Biochemist: How does a binder cover a surface where aliphatic and aromatic side chains lie among arginine, lysine and glutamine? That is the problem at this site on a bacterial protein of the nitrogen fixation protein NifU family.

The target sequence is: MIDDLRELYQEVILDHGKNPRNFRHPDDANREAKGENPMCGDRFMVYLTLKDGVVDDVAFQGRGCAISTASASMMTELVHGKTAEEAETLFHAFHELCTQDEPDIPEGVDDETMEKLMVMSGVRQFPVRVKCATLAWHAMNAALHGEATASSDQY

The starting minibinder, 91 residues long, is: SREELKEEFDKQFKKAFEEGDIDKMFFPFIFFMATLMFDKGIDYDDFEKDSKELAKEMKNVKKKLTKEEAEKYYEKMKKIVDKYIEKIEKQ

Structure prediction before any mutation:
Amino acid sequence: MIDDLRELYQEVILDHGKNPRNFRHPDDANREAKGENPMCGDRFMVYLTLKDGVVDDVAFQGRGCAISTASASMMTELVHGKTAEEAETLFHAFHELCTQDEPDIPEGVDDETMEKLMVMSGVRQFPVRVKCATLAWHAMNAALHGEATASSDQY
Amino acid sequence: SREELKEEFDKQFKKAFEEGDIDKMFFPFIFFMATLMFDKGIDYDDFEKDSKELAKEMKNVKKKLTKEEAEKYYEKMKKIVDKYIEKIEKQ
């Protein structure tokens, strides 16, 4: 695990940024939300297909920096197959990791998922970029609740 | 701007070096290089080779570095950054 962390930085940030997963507009999404960061111009749509409270499909499209694109790509892989409740828990865990020196992390997040969240949470070293990393996650959470736009009220 | 991003990188990279935390050094390095690739057209395959070689070298390195280890990896990462900044300036 520790000996793979540096390769995971490369995969999550470099490869996901250049080759984002689930970068598409699905035909059958039943939830969607837009996230915008007016400070840097990042804009994403996140699309969900919720079936019986489970994220059956998740995708995104839009325009963003390397960090926001990599984070959105990683998010789609982590929340696929999760319940809406689990997906929201992952969002709050990631937000805690990005914003707090001593994050309050809920139980039940598996080690592999936690490692990937921790990689992207390194953005905390660049506070002006935290909104980049969390933008797609805010949009995903808004979509889970049937809201059309994510609120970026963490100023 | 690139100048503001470079200053932010230098600040965080130096701070991580002083703390001797290899992961806190590696993340700013990858983050900054990713922005150079997206903004300035540095080829991913070129940088991927350099970064994979470095990550492989660090595979069994403990999170907390000795001063000697921290200086070694600081200089290696700095050389890679400088290499790609020079490529951009020649374009």

Structural biologist: All structures and outcomes here are computed predictions, with no assay behind them. Each step mutates the running best binder.

Biochemist: Do P to I at position 28 and K to S at position 63 outperform the starting design?

Structural biologist: They do in the prediction, and both carry forward. In the binder's second helix, P28 lies against target Q125 and F126; isoleucine keeps only F126. Loop position 63 just grazes target R6 either way. Removing proline may steady the helix, though neither mutation is tested alone.

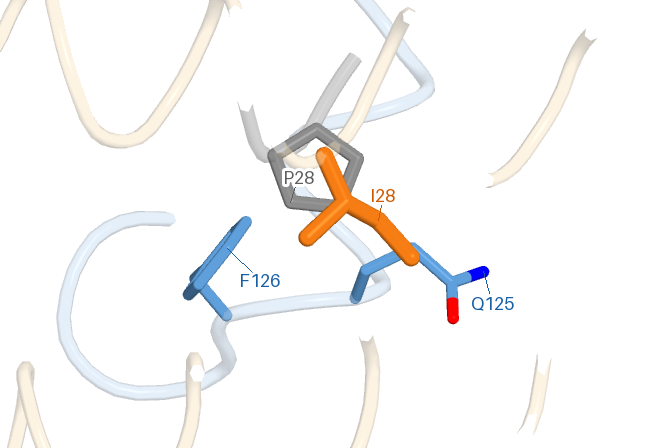
P to I at position 28 beside target Q125 and F126, with the old side chain gray, the new one orange and target residues blue. These views use one predicted model apiece and draw its polar contacts as dashes; only those that persist from model to model count as bonds in the text.

Biochemist: Would I regret ordering K to E at position 52 with V to E at position 61?

Structural biologist: Not really; predicted binding is about unchanged, so the running best stands. Binder position 52 loses its backbone hydrogen bond to target Q10, while position 61 keeps one to target R6.

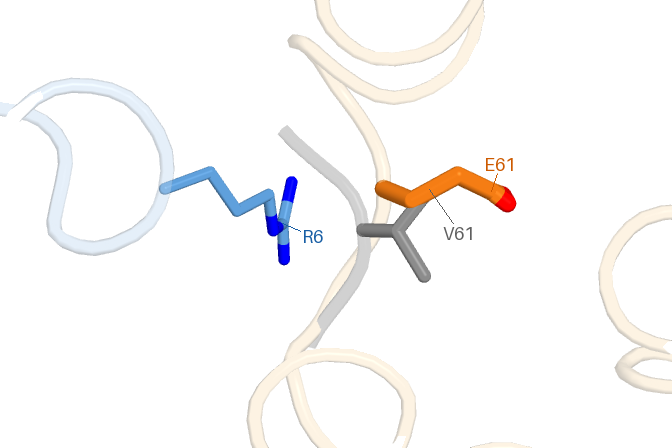
V to E at position 61, near target R6.

Biochemist: How do I to K at position 30 and S to W at position 51 look?

Structural biologist: Poor; predicted binding deteriorates sharply. Binder I30 rests on target Q10, I13 and L14, and binder S51 hydrogen-bonds to that glutamine. The variant cannot be placed reliably, so buried charge and crowding are only plausible causes.

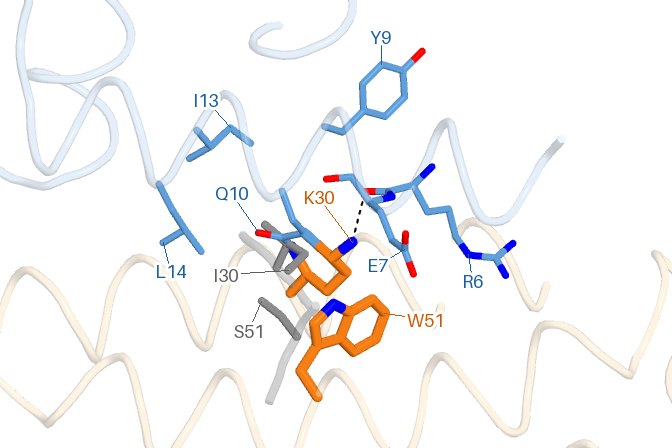
I to K at position 30 and S to W at position 51, near target Q10, I13 and L14.

Biochemist: Do Y to M at position 44 and S to Q at position 63 give better affinity?

Structural biologist: No, about equal predicted affinity. Binder Y44 contacts target L14 and K18 and hydrogen-bonds to the leucine's backbone; methionine hardly reaches either, suggesting those interactions are dispensable. Binder Q63 only brushes target I2.

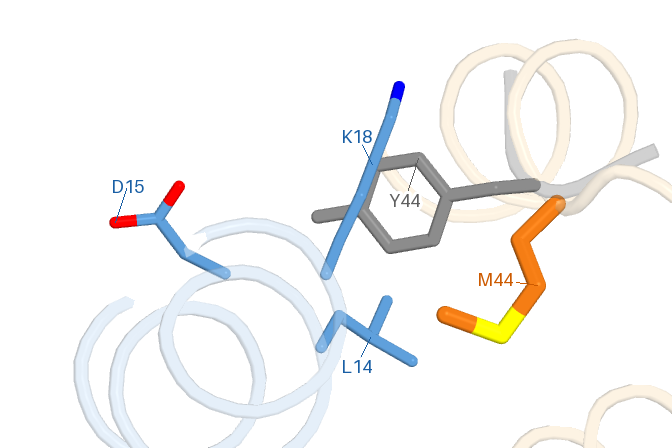
Y to M at position 44, beside target L14, D15 and K18.

Biochemist: Is F to L at position 26 with F to G at position 27 better, worse or the same?

Structural biologist: Far worse in the prediction, with no trustworthy complex. Binder F26 had covered target R6 and Q10, and binder F27 target Y9, I13 and G122. Lost packing and glycine's flexibility within a helix could both contribute.

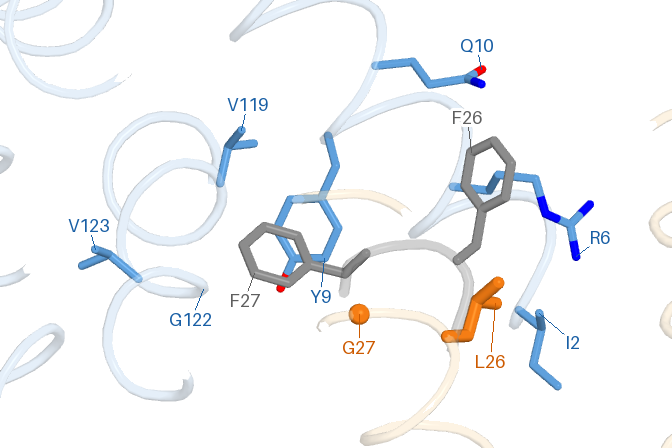
F to L at position 26 and F to G at position 27, near target R6, Y9, Q10 and G122.

Biochemist: Is it fair to say that Y to T at position 44 with D to S at position 45 outperforms the running best?

Structural biologist: No; predicted performance is on par. The binder's third helix gives up the tyrosine's contacts and a salt bridge to target K18, again suggesting a tolerant edge.

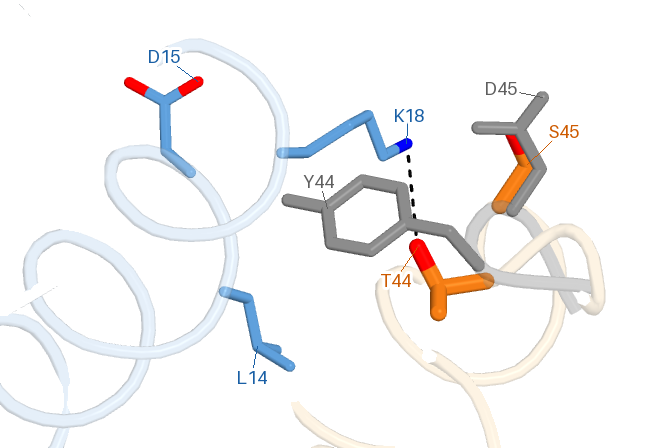
Y to T at position 44 and D to S at position 45, beside target L14 and K18.

Biochemist: Would I regret F to Y at position 26 with D to T at position 45?

Structural biologist: Not really; modelled binding holds level. Binder Y26 keeps target R6, reaches Y9 and hydrogen-bonds to Q10. Binder T45 replaces the salt bridge to target K18 with a hydrogen bond.

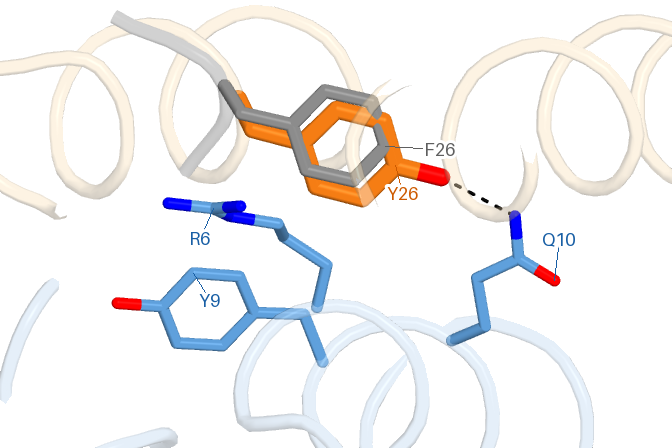
F to Y at position 26, among target R6, Y9 and Q10.

Biochemist: How does E to K at position 8 with K to H at position 59 look?

Structural biologist: Poor; computed binding falls steeply, and the placement is uncertain. Binder E8 had leaned on target F126, while binder K59 scarcely met the target. Lysine at position 8 might be repelled by target R129, but the contacts don't establish that.

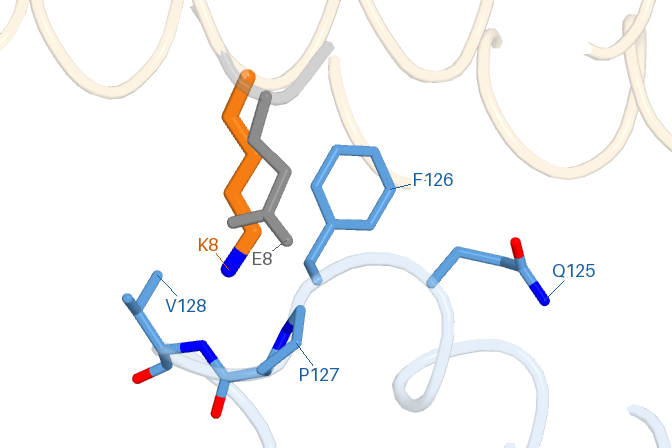
E to K at position 8, overlaid on the earlier pose, near target F126, P127 and V128.

Biochemist: Do F to Y at position 27 and A to V at position 34 improve affinity?

Structural biologist: No, predicted affinity is poorer. Binder Y27 hydrogen-bonds to target Y9 and the M118 backbone but leaves I13; binder V34 gains packing against target I13 and L14. Perhaps burying the hydroxyl costs more than it returns, or valine suits the helix less than alanine.

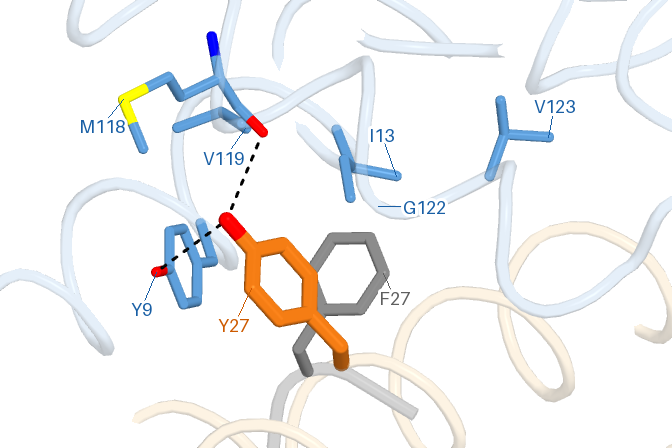
F to Y at position 27, near target Y9, I13 and M118.

Biochemist: Is F to V at position 9 with D to E at position 23 better, worse or the same?

Structural biologist: About the same, as modelled. Binder position 9 still meets target F126, and the longer acid at 23 loses target L5 but preserves the salt bridge to R6.

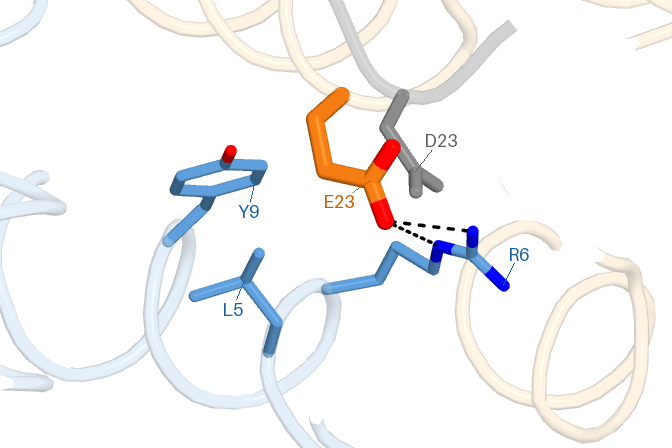
D to E at position 23, beside target L5, R6 and Y9.

Biochemist: Does F to Q at position 27 outperform the running best?

Structural biologist: It is predicted to, and it carries forward. Glutamine keeps target Y9 and G122 but releases I13, while binder F26 and I30 now reach target Y9. Removing the ring may let neighbours settle closer.

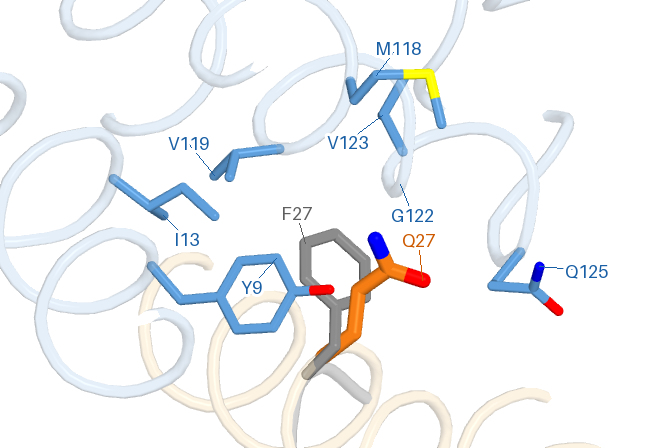
F to Q at position 27, near target Y9, I13 and G122.

Biochemist: Would I regret ordering L to F at position 5, E to Q at position 8 and Q to L at position 27?

Structural biologist: No, predicted binding improves, and all three are kept. In the first helix, position 5 extends from target R129 to F126 and V128 as well. Binder Q8 keeps target F126, adds P127 and V128, and hydrogen-bonds to the valine's backbone. Binder L27 retains only target Y9. Broader coverage may explain the gain, but the mutations aren't separated.

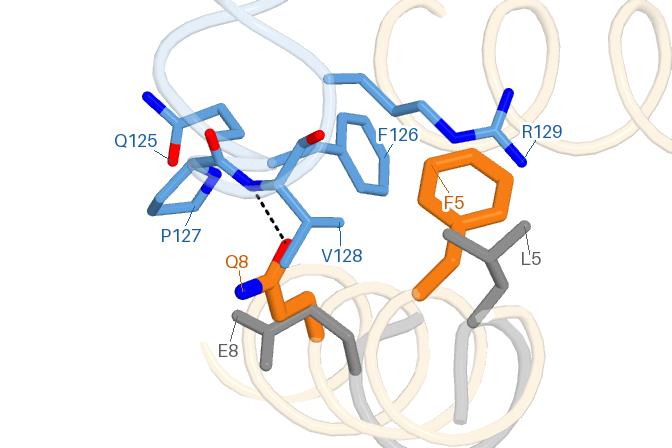
E to Q at position 8 and L to F at position 5, along target Q125 through R129.

Biochemist: How do D to L at position 23 and Y to H at position 44 look?

Structural biologist: Poor; modelled binding deteriorates greatly, and the binder shifts. Position 23 trades its salt bridge with target R6 for contact with M1 and I2. Binder H44 leaves target L14 and hydrogen-bonds to K18. Since position 44 tolerates other replacements, the lost acid seems the likelier cause.

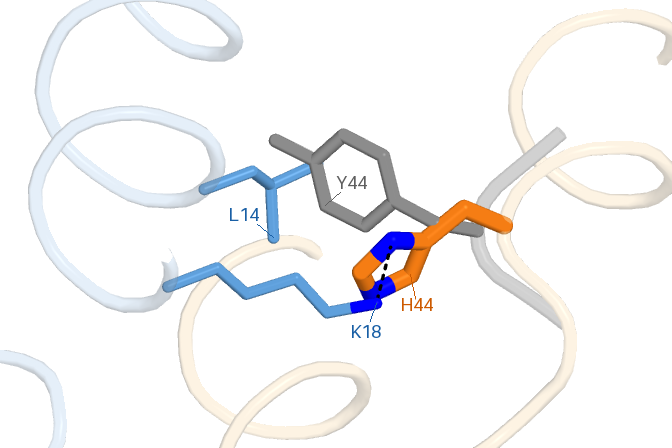
Y to H at position 44 near target L14 and K18, with the old binder overlaid on the new pose.

Biochemist: Do F to W at position 5 and F to V at position 38 give better affinity?

Structural biologist: No, much poorer predicted affinity. Binder W5 keeps only target R129, and binder Q8 loses target F126 and P127. Binder V38 still meets target C65 and A66. Tryptophan may pry the first helix away, though valine could contribute too.

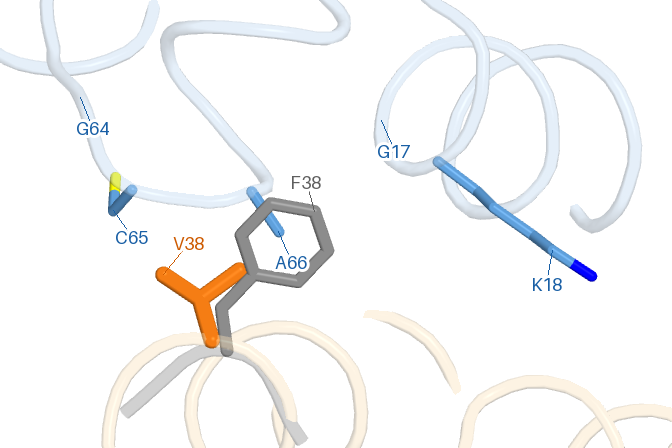
F to V at position 38, beside target G64, C65 and A66.

Biochemist: Is I to L at position 30 with V to L at position 61 better, worse or the same?

Structural biologist: Better by prediction, so both join the running best. Binder L30 adds target Y9 and Q10 to I13 and L14, while position 61 keeps its backbone hydrogen bond to target R6. Leucine's shape may fit this helix face better, though its effect isn't isolated.

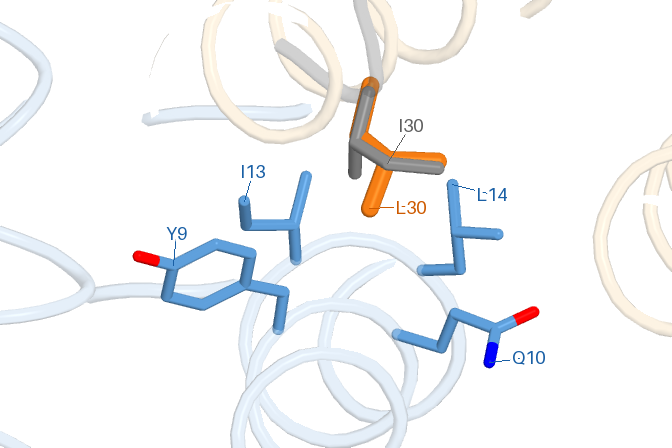
I to L at position 30, against target Y9, Q10, I13 and L14.

Biochemist: Does F to M at position 31 with M to I at position 58 outperform that?

Structural biologist: No; computed performance is on par. Binder M31 loses target I67 but keeps I13, M120, G122, V123 and F126, so a flexible hydrophobe apparently serves. Binder position 58 holds target R6 as before.

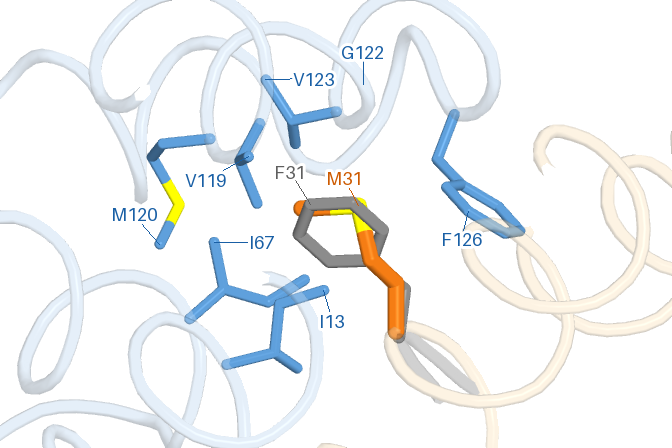
F to M at position 31, among target I13, I67, M120, V123 and F126.

Biochemist: Would I regret D to N at position 23 with L to I at position 30?

Structural biologist: Probably; predicted binding gets worse. Binder N23 offers target R6 a hydrogen bond instead of a salt bridge, and binder I30 loses target Y9 and Q10. Either could matter.

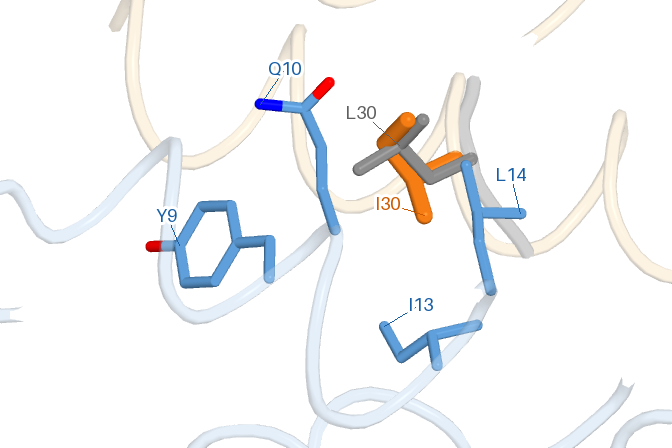
L to I at position 30, beside target Y9, Q10, I13 and L14.

Biochemist: Which design is best overall?

Structural biologist: The one carrying F5, Q8, L27, I28, L30, L61 and S63. It is predicted to bind far better than the start, with a confidently modelled interface.

Its sequence is: SREEFKEQFDKQFKKAFEEGDIDKMFLIFLFFMATLMFDKGIDYDDFEKDSKELAKEMKNLKSKLTKEEAEKYYEKMKKIVDKYIEKIEKQ

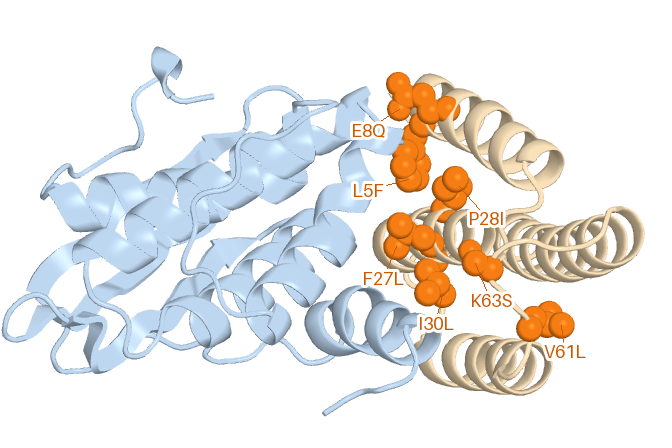
The final complex, with the target pale blue, the binder pale orange and side chains that differ from the start as orange spheres.

Biochemist: So what does this target want from a binder?

Structural biologist: The predictions favor a hydrophobic centre on the binder's second helix: leucine at 30 against target Y9, I13 and L14, phenylalanine or methionine at 31, isoleucine at 28, an aromatic at 26, and glutamine or leucine at 27. On one flank they favor an acid at 23 for target R6; on the other, binder F5 and Q8 along target F126 through R129. Binder positions 44 and 45 appear more forgiving.

They disfavor losing the acid at 23 or keeping a ring at 27. Lysine at 8 or 30, glycine at 27 and tryptophan at 5 or 51 also look risky, though each appears only alongside another mutation.